A tyrosine on a helix of the target, a SpoVG family protein from Bacillota, stands out at the binding site: side chains from all three strands of the starting 64-residue minibinder converge on it.

Target sequence: MEITDIRMNLLDNAGGVKAIGSFSLDNSFAVRGMRVMEDKKGRNFVAFPSRERANGDYEDIAFPLSKEFYHQITDAFMKEFHRKQEEMASQEQDKFQDQGQKPTEDVPKPHRGRGR

Starting binder sequence: GLSYEEKRRRIYSKVRELRRRKGLNLRIEMMKIGDDYFYVTFLLKGEYAHFTEFDEAMEYLNSL

All structures here are modeled, and every binding outcome is a prediction drawn from them, not a measurement. Each round alters the best design so far, called the parent.

## Round 1: I33W+T41I

The predicted consequence of I33W+T41I is a loss in binding. In the parent, I33 on binder strand 1 rests against target L65, S66 and that tyrosine, Y70, while T41 on strand 2 meets target F45. The variant cannot be placed reliably on the target. Tryptophan may be too bulky here, but neither substitution is tested alone.

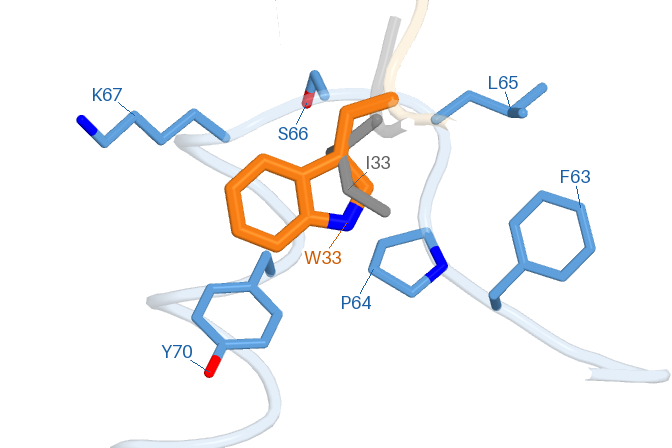
I33W near target L65, S66 and Y70, with the old side chain gray, the new one orange and target residues blue. These views use one predicted model apiece and draw its polar contacts as dashes; a bond that most other predictions lack is treated as absent in the text.

## Round 2: R27M+I33Y

With R27M+I33Y, the binder likely ranks below the parent. Methionine removes the charge by which binder R27, lying against target Y58, pairs with target E52. Tyrosine puts a large ring where the compact I33 sat. Either could be costly, and the modeled complex is too uncertain to show which.

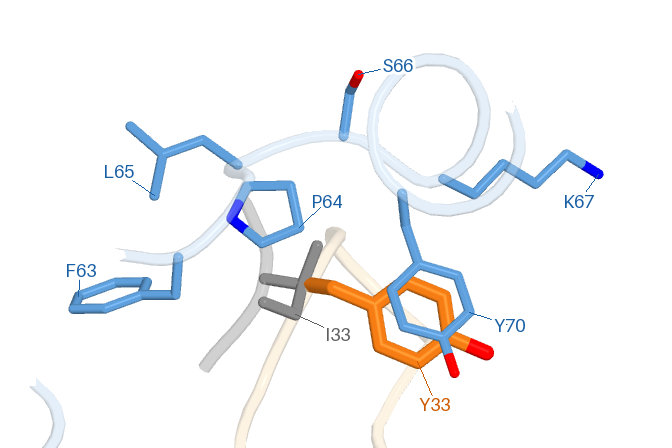
I33Y beside target L65, S66 and Y70.

## Round 3: I33L+H50F

I33L+H50F is computed to be affinity-reducing. Leucine matches isoleucine in size but branches differently. On binder strand 3, H50 touches target F45 and forms a hydrogen bond with target Y70 that phenylalanine cannot make. No dependable binding geometry emerges, so the cause is unresolved.

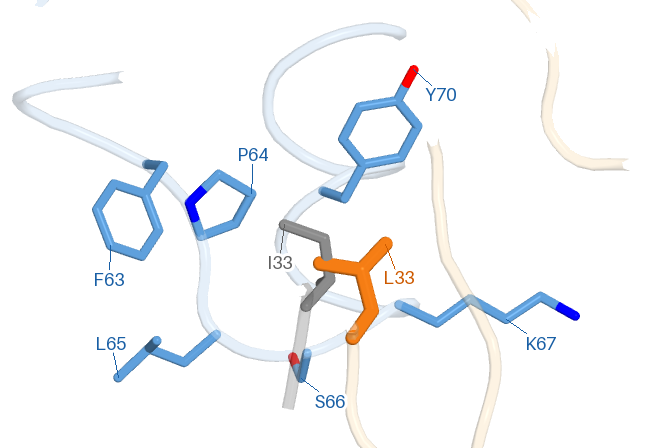
I33L with the target segment F63 to K67 and Y70.

## Round 4: Y37Q+Y48L

Y37Q+Y48L is expected to weaken the complex. Binder Y37 lies across K67, Y70 and H71 of the target helix, and binder Y48 covers target G16, M37 and F45. The new contacts cannot be assigned, but removing two broad rings plausibly sacrifices packing.

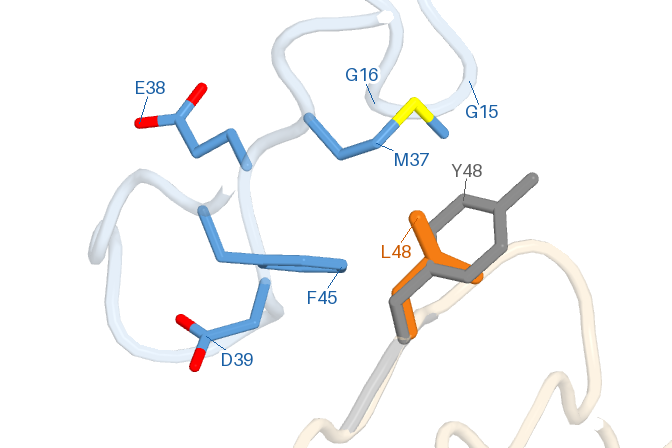
Y48L near target G16, M37 and F45.

## Round 5: M31G

With M31G in place, the modeled binder appears to underperform the parent. Binder M31 reaches from strand 1 to target D60 and F63. Glycine has no side chain and tends to destabilize strands. Either effect could explain why the variant finds no well-defined position on the target.

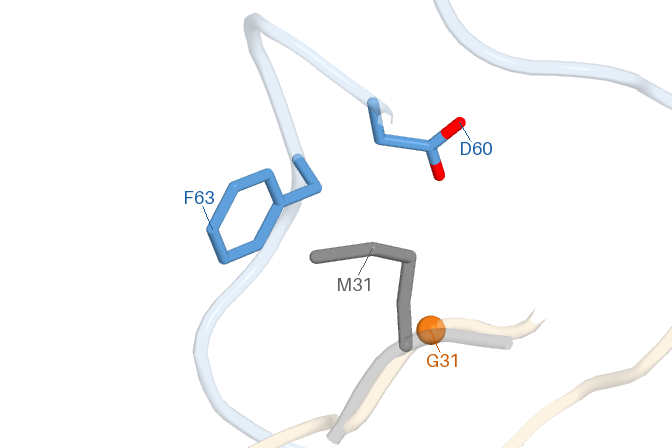
M31G opposite target D60 and F63.

## Round 6: E29K

Predicted binding after E29K is far stronger. In the parent, E29 on strand 1 presses against target Y58 and D60, bringing two negative charges together. Lysine retains both contacts, also reaches target E59, and forms a salt bridge with D60. Replacing repulsion with attraction on this acidic strand is the likely explanation. Elsewhere, binder T52 gains contact with target Y70, and binder Y39 leaves target F48. This variant becomes the parent.

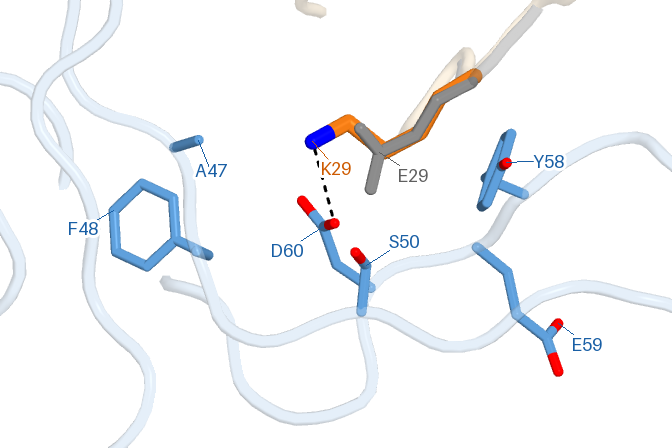
E29K beside target Y58, E59 and D60.

## Round 7: Y37F+H50F

For Y37F+H50F, the computed consequence is a gain in binding. Binder F37 gives up a hydrogen bond to target H71 but lies against K67, Y70 and H71. Binder F50 stays on target F45 and loses the hydrogen bond to Y70. Other contacts also lapse, including binder I33 with target Y70 and a backbone hydrogen bond from binder G34 to target L65.

Nonpolar rings may suit this aromatic surface because they cost less to strip of water, although the two contributions are not separated. H50F also appeared in round 3, so that loss may reflect I33L or the different parent. Both substitutions are carried forward.

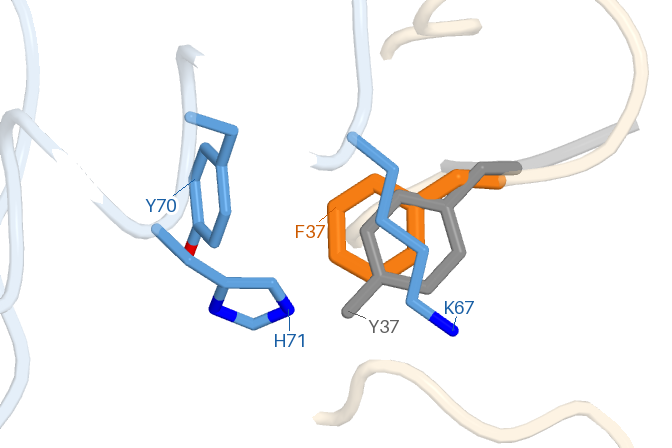
Y37F against target K67, Y70 and H71.

## Round 8: K32I+I33F

With K32I+I33F, the binder likely ranks far below the parent. Binder K32 only grazes target F63, whereas I32 engages target F48, D60, F63 and Y70. Binder I33 fits against the target loop at P64, L65 and S66, which F33 merely brushes. The binder shifts, and its K29 no longer packs against target E59 and D60. The new hydrophobic contacts seem to come at the expense of a better arrangement.

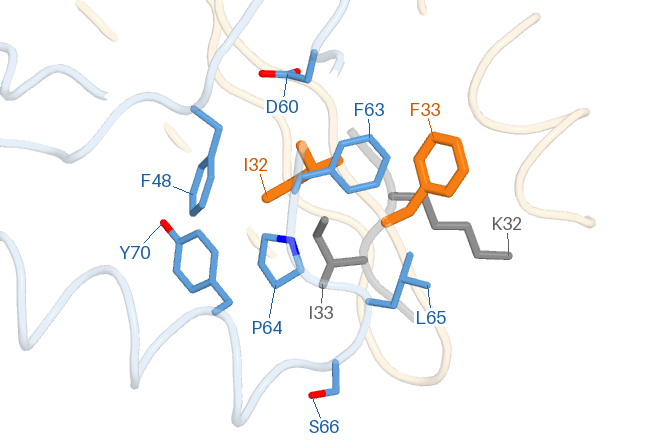
K32I+I33F among target F48, D60, F63, L65 and Y70.

## Round 9: A49S

A49S is classed as affinity-neutral in the prediction. This strand 3 position is peripheral: alanine skims target D39, and serine skims D39 and K40. Binder R27 loses contact with target Y58 without evident cost. The parent is retained.

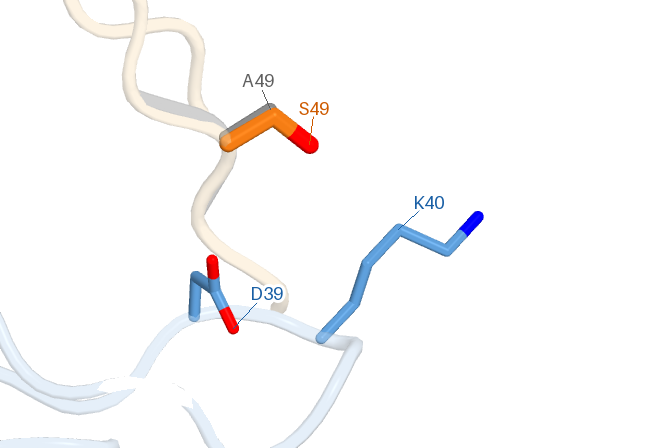
A49S near target D39 and K40.

## Round 10: M31Q+G34E

M31Q+G34E is expected to strengthen the complex. Binder Q31 keeps methionine's contact with target F63 but releases E59 and D60. Where binder G34 hardly reached target L65, E34 rests on S66 and hydrogen-bonds to the backbone of K67. That added hold is a plausible source of the gain, though the substitutions are not tested separately. Both enter the parent.

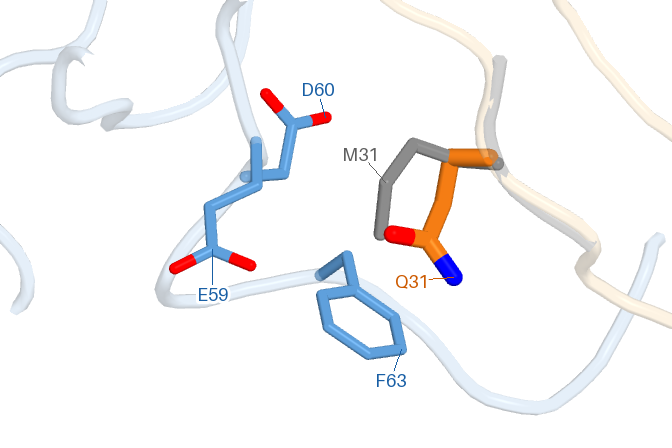
M31Q with target E59, D60 and F63.

## Round 11: I28E+K32I

With I28E+K32I in place, the modeled binder falls far short of the parent. Binder E28 preserves the backbone hydrogen bonds to target D57 and Y58, but loses isoleucine's packing against D57 and sets a like charge beside it. Binder I32 makes no lasting target contact. Repulsion is a reasonable explanation, although K32I, shared with round 8, may contribute.

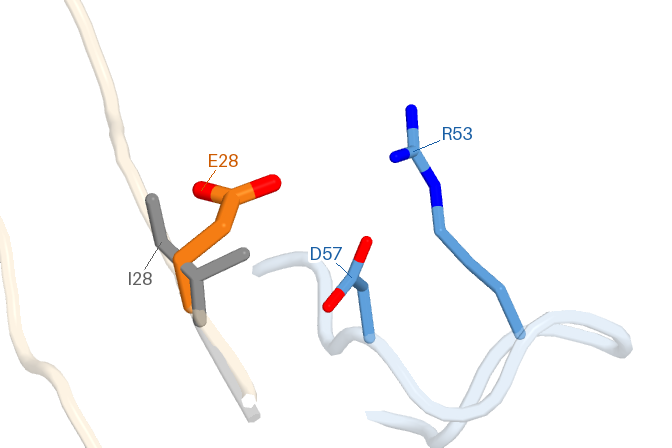
I28E near target R53 and D57.

## Round 12: Q31W

Computed binding after Q31W is weaker. Glutamine contacts only target F63, while tryptophan also covers E59 and D60, as methionine did. The added contacts do not explain the loss, unless shielding two carboxylates from water with a large ring costs more than it returns.

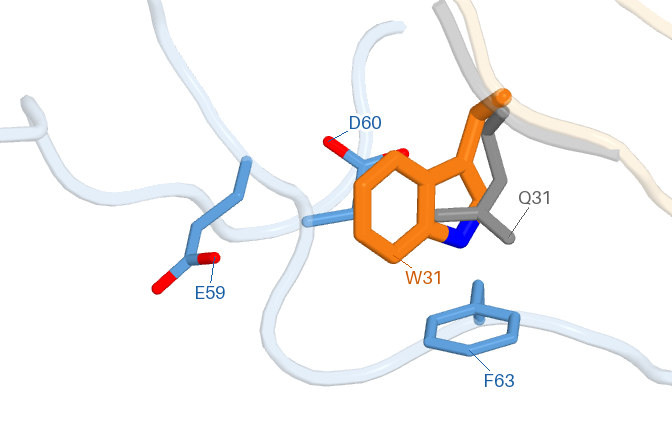
Q31W facing target E59, D60 and F63.

## Round 13: E59D

E59D makes no appreciable difference to predicted binding. This is the binder's own E59, on helix 2, where neither glutamate nor aspartate holds a steady contact with the target. The substitution is not kept.

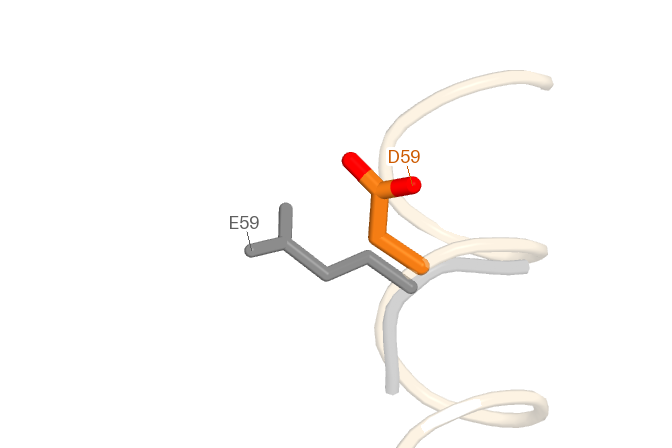
E59D on the binder, with no target residue near enough to draw.

## Round 14: I33Y+E34V

With I33Y+E34V, the binder is predicted to rank far below the parent. Tyrosine replaces the isoleucine fitted to target P64, L65 and S66, and valine cannot reproduce glutamate's hydrogen bond to the target K67 backbone. Two adjacent holds may be disturbed at once, but there is no trustworthy model of the complex to confirm this.

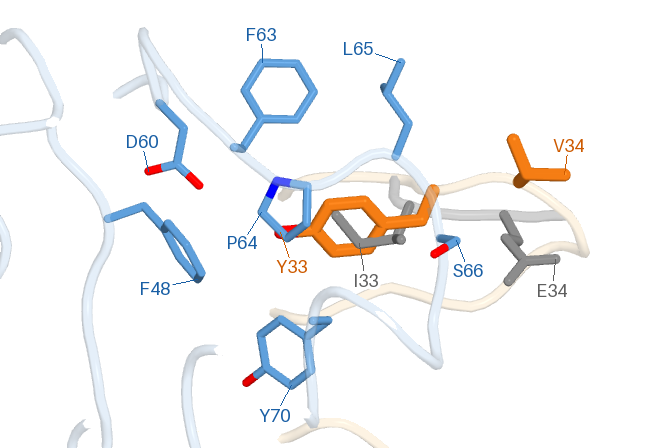
I33Y+E34V along target F63, P64, L65 and S66.

## Round 15: Q31S+F50H

The prediction classes Q31S+F50H as affinity-reducing. Binder S31 exchanges contact with target F63 for a hydrogen bond to D60. Binder H50 still meets target F45 but does not recover its original bond to Y70. Less effective packing at either target phenylalanine could account for the result.

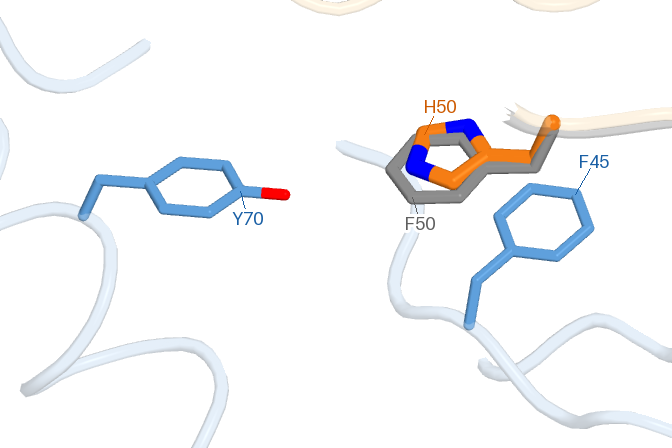
F50H beside target F45 and Y70.

## Round 16: F37D

F37D is expected to weaken the complex greatly. Aspartate forms a salt bridge with target K67 but abandons Y70 and H71. Binder I33 also moves from target P64, L65 and S66 to K67. This single substitution suggests that a charge pair cannot replace a ring spanning the helix, and that the ring helps seat its neighbors.

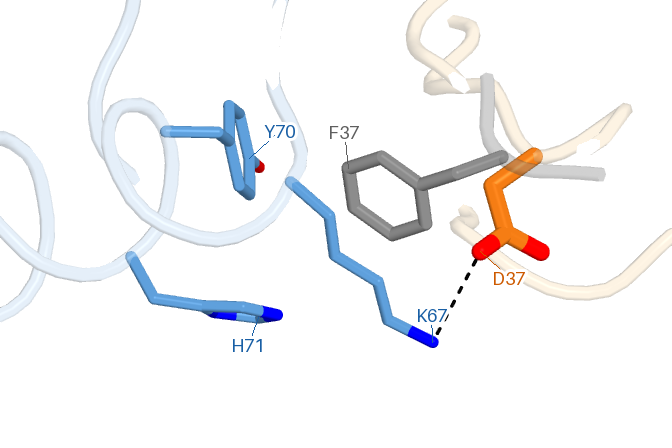
F37D opposite target K67, Y70 and H71.

## Round 17: I33L+F37M

With I33L+F37M in place, the modeled binder appears to underperform the parent by a wide margin. Binder M37 retains target K67 but loses Y70 and H71. Binder L33 keeps target L65 and trades P64 and S66 for Y70. Binder E34 gains contacts with target L65 but loses its hydrogen bond to K67. Reduced coverage of the helix echoes round 16, although leucine may share responsibility.

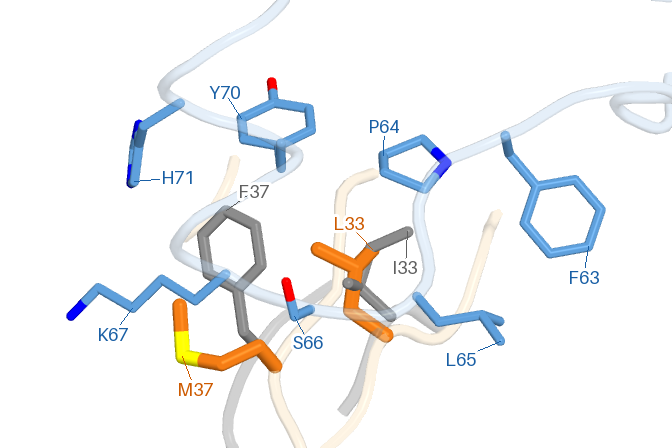
I33L+F37M with target P64, L65, S66, K67, Y70 and H71.

## Final design and what the target favors

The best design is that of round 10, E29K+M31Q+G34E+Y37F+H50F. It is predicted to bind far better than the starting binder, and its interface is modeled with confidence.

Final binder sequence: GLSYEEKRRRIYSKVRELRRRKGLNLRIKMQKIEDDFFYVTFLLKGEYAFFTEFDEAMEYLNSL

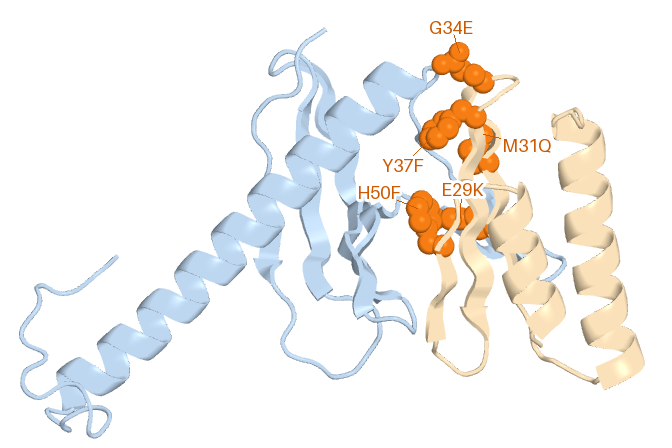
The final complex, with the target pale blue, the binder pale orange and side chains that differ from the start as orange spheres.

The predictions favor positive charge facing the target's acidic strand, above all lysine at binder position 29 opposite target D60. They also favor an aromatic ring at position 37 across target K67, Y70 and H71, best as phenylalanine together with binder F50 on target F45. Along the target loop from F63 to S66, the preferred binder combination is Q31, I33 and E34. Every replacement of I33 fares worse, though always alongside another substitution.

Several contacts persist without being tested individually. Binder R19 pairs with target D57, binder R27 lies against target Y58, and binder Y39 links target D60 and Y70. Binder I28 and Y48 form backbone hydrogen bonds with target Y58 and K40, respectively, and binder T41 and Y48 help cover target F45.

The predictions disfavor acidic side chains beside target D60 and probably D57, glycine or tryptophan at binder position 31, and loss of the ring at position 37. Pairs that include isoleucine at position 32 or a bulky aromatic at position 33 are also disfavored.